# Fitting a minibinder to holo-[acyl-carrier-protein] synthase

This site on holo-[acyl-carrier-protein] synthase mixes greasy side chains with charged ones, many of them positive. A helical binder of 63 residues must cover the first kind without leaving the second buried and unpaired. Every structure and outcome here comes from computation rather than measurement.

Target: MDLIGIGIDLVYIPRIQRLLNQYGERFLRKIFSEEEIEYSLKRKNTAFHLASSFASKEAFFKAVGGYSPFSFKEIILKRDFEKGTPFLELKGKAEEIFKKRGGKKILLALSHENEYTISIVVILGKLK

Starting binder: MTPDERLLRPLDRIEPRLVEGFLDSDDLIAEQLLWRGAMRAARRMERAEARIRRAARRRSGER

Predicted starting complex, target first:
């Protein structure tokens, strides 16, 4: 498989906490799927999990070229319950653009330190 | 008010306006532009706050 694209995003977690505090459900519903919201609210470090989800969405935007007219909610950070492995699920226009670019597989890596979380997205497939 | 604190005041007004625009938008292109503008403003604000904290530490006589 060929490298279709790569994206990386670094997110300052307190910024996400401020937005959550200021805007509540308006902020959550605009960016995150119900699944992402439910997962994050069950954890003691809610802002960290929201920030990791957001960083993954941004990394995907960058990996597909950064000009795509699709919603943040169309890129969903999920966890394999048995293994805990994070992965991205695509919907709508995000999925369409991924396929148009020749995408076949998404690799995702997450890391965090102090007040920052980072996400890397690698798209593999067949160049067109 | 210190010069650094004066610089911070305009940034306090910009981010909320851009975030509100993002939250209210129903145009995907406008959403992306407003959000990215909001995040740029937030990063500038965060950098300015860090400079203010460094300056305050120096005035208190800490190393």
């Amino acid at each position: 498989m060929d490298l279709i694209g790569i994206g990386i995003d670094l997110v300052y977690i307190p910024r996400i906490q401020r937005l959550l505090n200021q805007y509540g459900e308006r902020f959550l519903r605009k960016i995150f799927s119900e699944e992402e919201i439910e997962y994050s609210l069950k954890r003691k470090n809610t802002a960290f999990h929201l920030a990791s989800s957001f960083a993954s969405k941004e990394a995907f935007f960058k990996a597909v070229g950064g000009y795509s007219p699709f919603s943040f909610k169309e890129i969903i950070l999920k966890r394999d319950f048995e293994k805990g492995t994070p992965f991205l699920e695509l919907k709508g226009k995000a999925e369409e653009i991924f396929k148009k670019r020749g995408g076949k597989k998404i690799l995702l890596a997450l890391s965090h330190e102090n007040e920052y979380t980072i996400s890397i997205v690698v798209i593999l497939g067949k160049l067109k | 008010m210190t010069p650094d604190e004066r610089l911070l005041r305009p940034l306090d007004r910009i981010e909320p306006r851009l975030v509100e625009g993002f939250l209210d938008s129903d145009d995907l292109i406008a959403e992306q532009l407003l959000w990215r503008g909001a995040m740029r403003a937030a990063r500038r604000m965060e950098r300015a706050e860090a400079r203010i904290r460094r300056a305050a530490r120096r005035r208190s006589g800490e190393r």

Each mutant adds substitutions to the best design so far and is compared with it.

## Serine 25 to phenylalanine

Q: What does an aromatic ring do in the loop between the binder's helices?

A: The modelled interface deteriorates sharply. Ser25 hydrogen-bonds to target Lys30, whereas the mutant has no reliable placement. That bond uses the binder's backbone, so the contacts do not explain the loss.

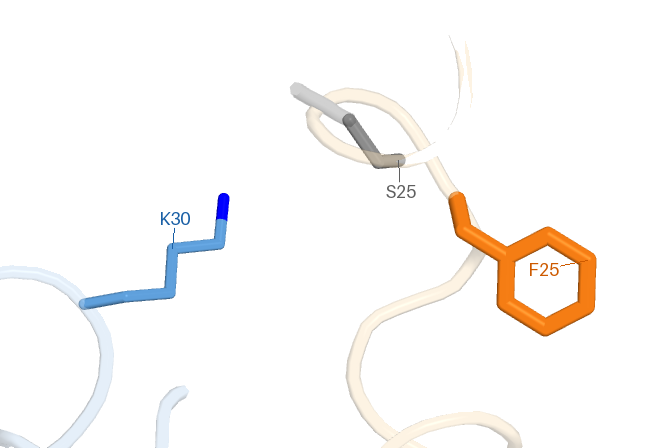
Serine 25 (gray) to phenylalanine (orange), overlaid on the earlier pose beside target Lys30 (blue). The close-ups each come from a single predicted structure, whose polar contacts are dashed; some don't hold up in repeat predictions, and the text doesn't count them.

## Glutamate 46 to leucine

Q: Can a hydrocarbon replace this second-helix acid?

A: Predicted binding is far weaker. Glu46 rests against target Tyr12 and forms salt bridges with target Arg15 and Arg18. Leucine cannot pair with those charges, which may be why docking becomes uncertain.

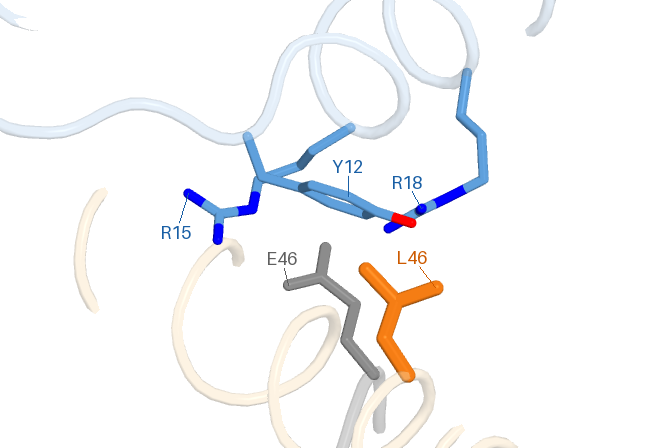
Glutamate 46 to leucine, overlaid near target Tyr12, Arg15 and Arg18.

## Glutamate 20 to lysine, arginine 43 to valine

Q: What follows a charge change on each helix?

A: The mutant underperforms in silico. Lys20 loses the salt bridge to target Arg26 and only grazes target Tyr23. This probably outweighs any relief from Val43 removing a positive charge near target Arg15.

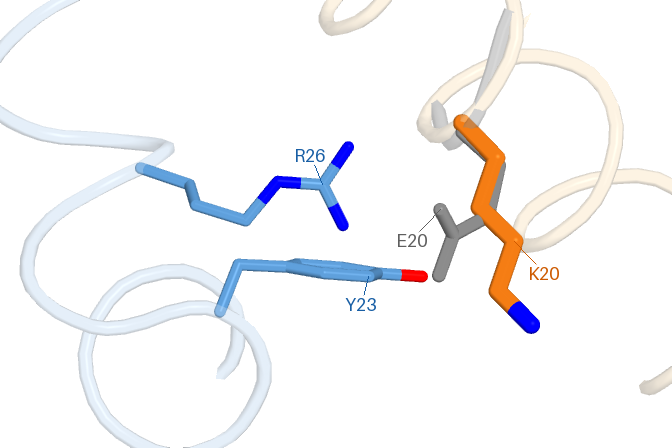
Glutamate 20 to lysine, with target Tyr23 and Arg26.

## Valine 19, phenylalanine 22 and glutamine 32 to tryptophan

Q: How do larger rings fare across both helices?

A: The modelled interaction gets much weaker, with no dependable pose. Originally, Val19 touches target Leu19 and Tyr23, Phe22 meets target Lys30, Ile31 and Phe72, and Gln32 meets target Phe61 and Phe72. Tryptophans may overfill these spaces.

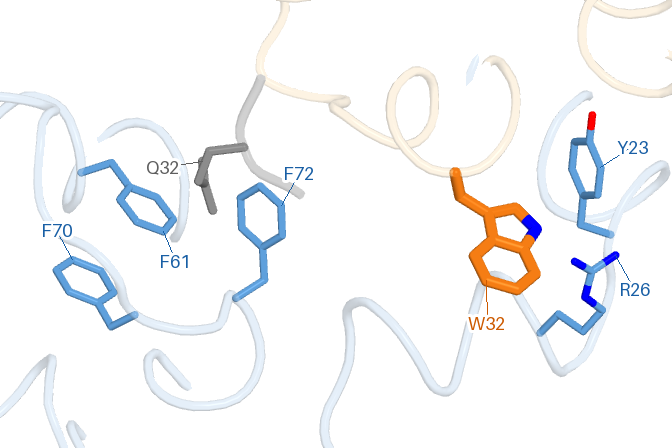
Glutamine 32 to tryptophan, overlaid near target Tyr23, Arg26, Phe61, Phe70 and Phe72.

## Glutamine 32 to tryptophan

Q: And this second-helix substitution alone?

A: It too gives a far poorer predicted binder that cannot be placed confidently. Although Gln32 lies against target Phe61 and Phe72, these aromatic neighbors apparently leave little room for tryptophan.

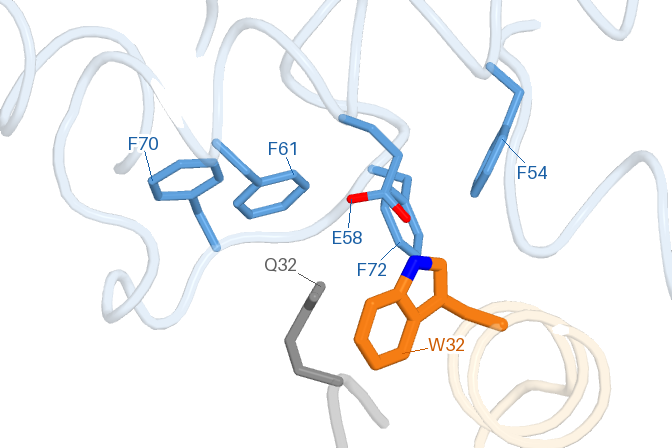
Glutamine 32 to tryptophan, overlaid near target Phe54, Glu58, Phe61, Phe70 and Phe72.

## Proline 10 to alanine, glutamate 15 to arginine, alanine 30 to glutamate

Q: What do these helical substitutions do together?

A: The modelled interface improves, and all three carry forward. Glu15 only brushes target Arg18 and Leu19, but the binder's longer Arg15 hydrogen-bonds to target Gln22. Binder Ile29 also gains packing against target Pro69. Positions 10 and 30 make no lasting contact, though alanine may steady the first helix, so credit cannot be assigned.

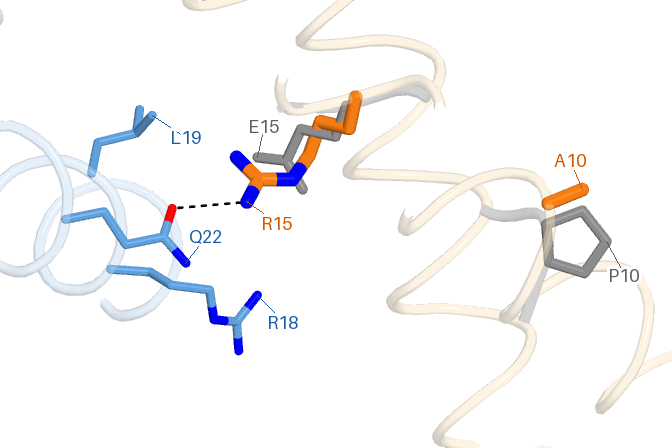
Glutamate 15 to arginine and proline 10 to alanine, with target Arg18, Leu19 and Gln22.

## Leucine 23 to phenylalanine, glutamate 31 to glycine, arginine 36 to tyrosine

Q: Do two rings and a glycine suit the helices?

A: Predicted binding weakens greatly, and the pose becomes unreliable. Beforehand, Leu23 nestles against target Tyr23, Arg26 and Lys30, while Glu31 and Arg36 pair with target Lys30 and Glu58 respectively. Crowding, lost charges or glycine's flexibility could each contribute.

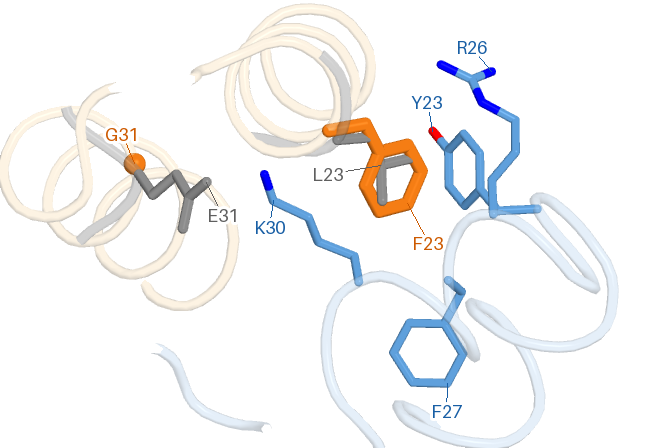
Leucine 23 to phenylalanine and glutamate 31 to glycine, with target Tyr23, Arg26, Phe27 and Lys30.

## Glutamate 31 to tyrosine

Q: How does tyrosine fare early in the second helix?

A: It underperforms badly in silico, without a convincing placement. Glu31 both touches target Lys30 and pairs with its charge, and a rigid ring may fit poorly there.

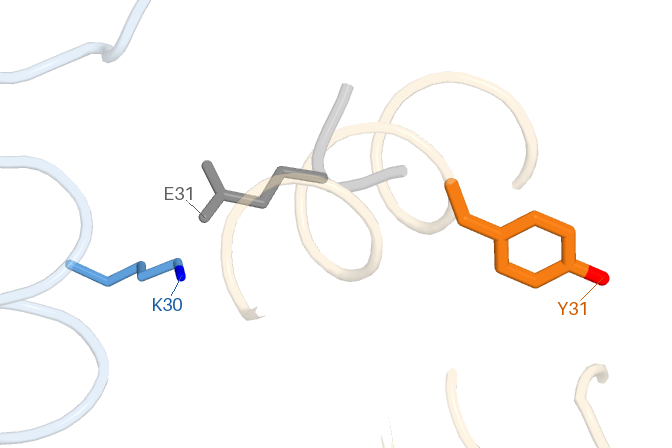
Glutamate 31 to tyrosine, overlaid beside target Lys30.

## Isoleucine 29 to arginine, glutamate 31 to glutamine

Q: What about an amide there, with arginine nearby?

A: Predicted binding is stronger, and both substitutions stay. Gln31 still lies against target Lys30 without the salt bridge, suggesting that shape matters more than charge. Arg29 loosens contact with target Pro69, and binder Arg36 leaves target Phe61. However, hydrogen bonds appear from the binder's Leu23 backbone to target Lys30, and from binder Gln32 to the target's Ser68 backbone. Either substitution could be responsible.

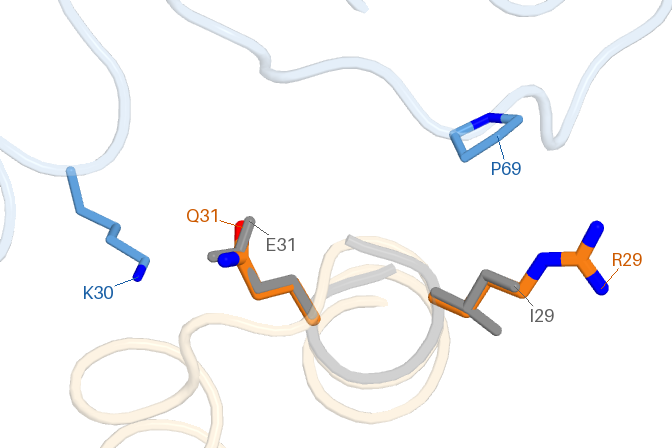
Glutamate 31 to glutamine and isoleucine 29 to arginine, with target Lys30 and Pro69.

## Leucine 28 to glutamate, methionine 39 to arginine

Q: Can charges replace two greasy second-helix residues?

A: The modelled interaction gets weaker. Glu28 pairs with target Lys93 but loses target Ser71 and approaches the target's negative Glu74. Arg39 bridges to target Asp9 and Glu58 but sits near the target's positive Arg15. Repulsion and the cost of burying charges may outweigh the new bridges.

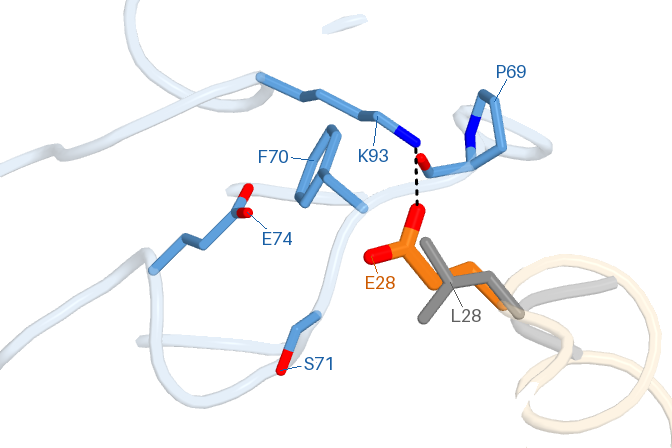
Leucine 28 to glutamate, with target Pro69, Phe70, Ser71, Glu74 and Lys93.

## Glutamate 46 to valine

Q: Does a small, branched side chain suit this position?

A: The mutant is a much poorer predicted binder. Val46 gives up glutamate's contacts with target Tyr12 and Arg15. Links from binder Glu49 to target Arg18 and binder Arg15 to target Gln22 also vanish, suggesting that Glu46 anchors a wider region.

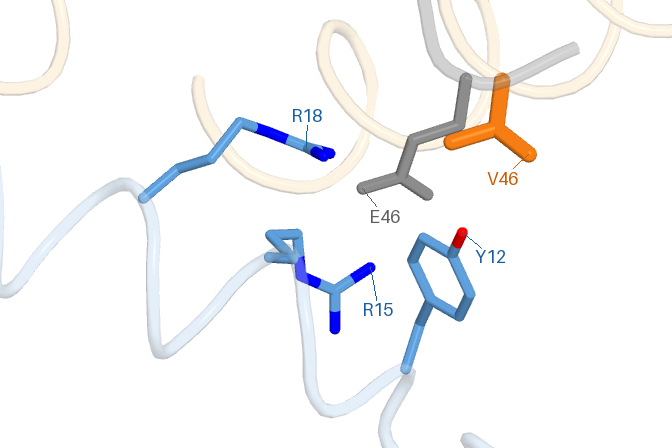
Glutamate 46 to valine, with target Tyr12, Arg15 and Arg18.

## Aspartate 24 to serine, glutamine 31 to methionine, glutamate 46 to lysine

Q: How does this more positive binder fare?

A: The modelled interface deteriorates severely, leaving no trustworthy pose. Ser24 cannot keep aspartate's salt bridge to target Arg26, and Lys46 probably repels target Arg15. The effect of replacing Gln31 beside target Lys30 cannot be separated out.

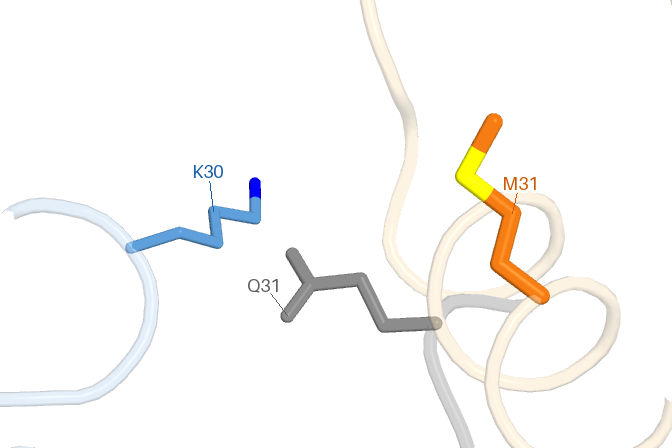
Glutamine 31 to methionine, overlaid beside target Lys30.

## Leucine 23 to tyrosine, aspartate 24 to glutamate, glutamate 46 to aspartate

Q: What if sizes change while charges stay?

A: Predicted binding is much weaker, and docking is uncertain. Tyrosine may crowd leucine's place against target Tyr23, Arg26 and Lys30, while the resized acids may miss their partners, target Arg26 and Arg15.

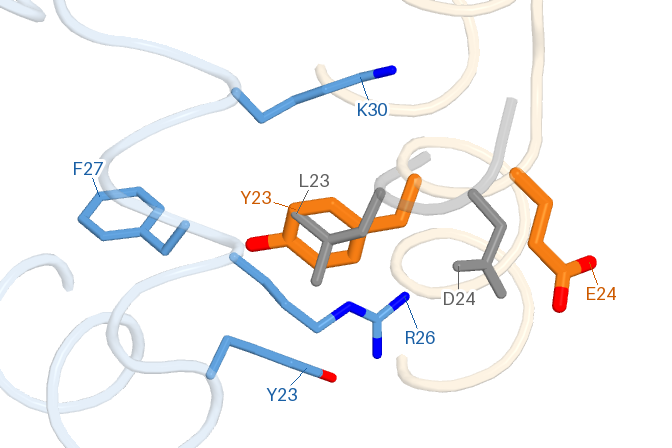
Leucine 23 to tyrosine and aspartate 24 to glutamate, with target Tyr23, Arg26, Phe27 and Lys30.

## Arginine 15 to phenylalanine, alanine 56 to glutamate, serine 60 to arginine

Q: What do a first-helix ring and two second-helix charges bring?

A: Predicted binding is about the same, and none is kept. Phe15 trades the hydrogen bond with target Gln22 for packing against target Leu19, perhaps an even exchange. Positions 56 and 60 stay outside the interface.

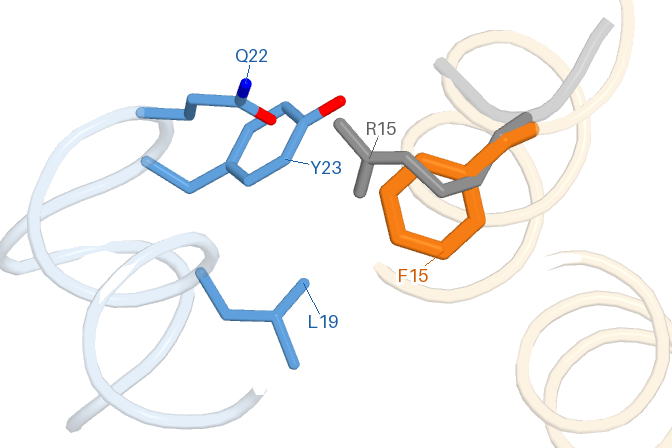
Arginine 15 to phenylalanine, with target Leu19, Gln22 and Tyr23.

## Threonine 2 to serine, leucine 28 to aspartate, glutamate 46 to alanine

Q: What happens when the second helix gains one acid and loses another?

A: This mutant underperforms heavily in silico. Ala46 loses hold of target Tyr12 and Arg15, while Asp28 pairs with target Lys93 but nears target Glu74. Both plausibly hurt, whereas position 2, in the opening loop, has no stable contact before or after.

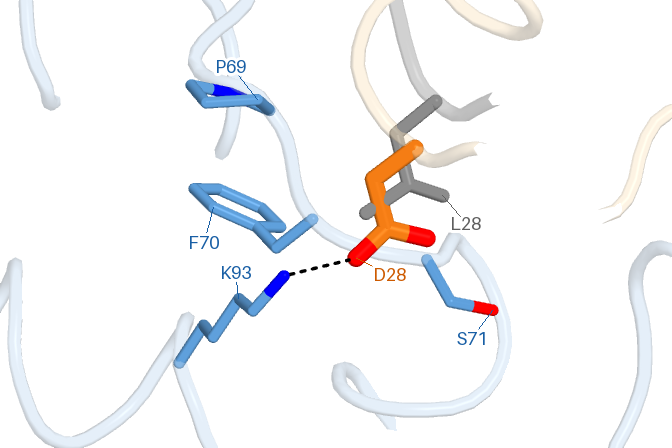
Leucine 28 to aspartate, with target Pro69, Phe70, Ser71 and Lys93.

## Proline 16 to serine

Q: Does replacing this first-helix proline matter?

A: The mutant outperforms the best design so far in silico, and the serine is kept. Both residues merely skim target Tyr23, but binder Trp35 gains a hydrogen bond to target Glu58. That bond also appears in losing mutants, so it is an incomplete explanation. Removing proline may relax the helix.

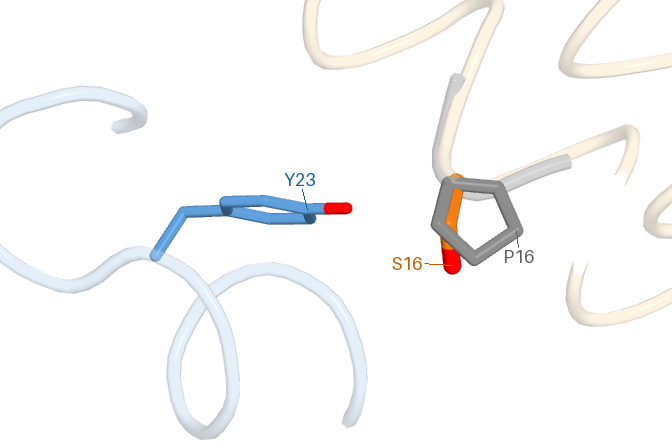
Proline 16 to serine, with target Tyr23.

## Valine 19 to leucine, glutamate 20 to glutamine, leucine 23 to proline

Q: How does the first helix take these substitutions?

A: The modelled interaction gets far weaker, with no settled placement. All three original residues touch target Tyr23. Gln20 cannot form a salt bridge with target Arg26, and Pro23 may distort the backbone that binds target Lys30.

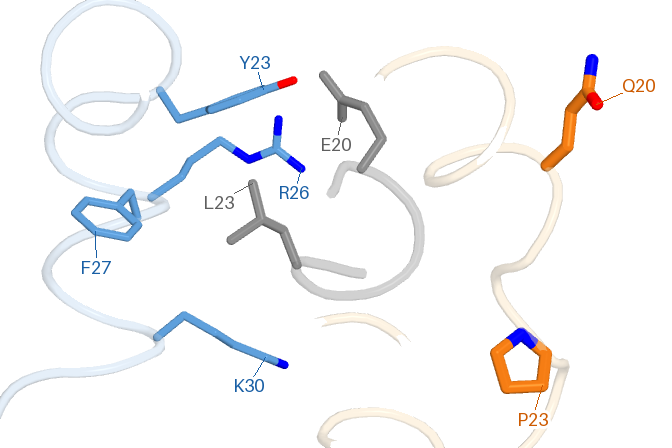
Leucine 23 to proline and glutamate 20 to glutamine, overlaid near target Tyr23, Arg26, Phe27 and Lys30.

## Glycine 37 to proline

Q: What does proline do within the second helix?

A: The modelled interface holds roughly level, and the substitution is not kept. Neither residue steadily touches the target, though binder Trp35 loses contact with target Leu19. Proline often bends helices, and the contacts leave this tolerance unexplained.

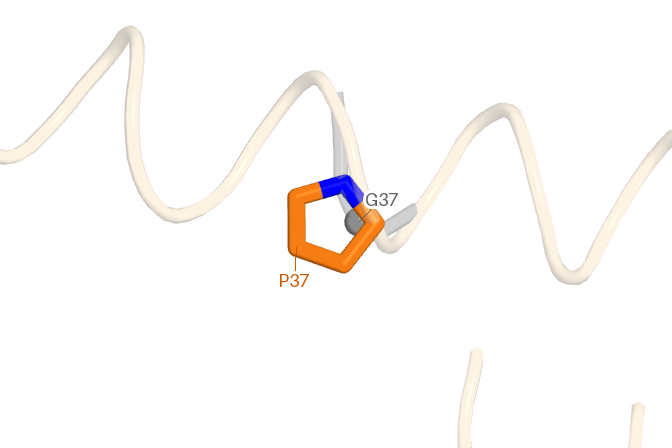
Glycine 37 to proline, with no target residue near enough to draw.

## What this target wants from a binder

The overall best design, a far better predicted binder than the start, carries Ala10, Arg15, Ser16, Arg29, Glu30 and Gln31.

Final binder: MTPDERLLRALDRIRSRLVEGFLDSDDLREQQLLWRGAMRAARRMERAEARIRRAARRRSGER

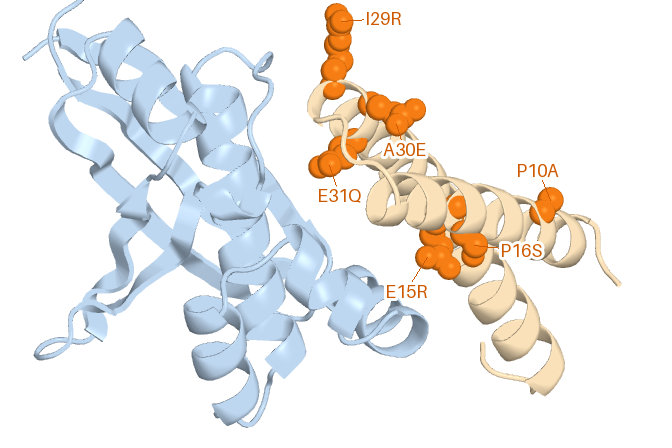
The final complex, with the target pale blue, the binder pale orange and substituted side chains as orange spheres.

The predictions favor a hydrophobic center, with binder Val19, Phe22, Leu23 and Trp35 covering target Leu19, Tyr23, Ile31, Phe54 and Phe72, and binder Leu28 against the target's Pro69 loop. Around it, acids meet arginines: binder Glu20 and Asp24 pair with target Arg26, binder Glu49 with target Arg18, and binder Glu46, the best-supported anchor, with target Arg15. Target Lys30 takes hydrogen bonds from the binder's backbone and accepts neutral Gln31 beside it.

The predictions also favor serine over proline at binder position 16. They disfavor large rings at 25, 31 and 32, and hydrocarbons at 46. Acids at 28 and replacements for Leu23 look unfavorable too, although these appear only alongside other substitutions.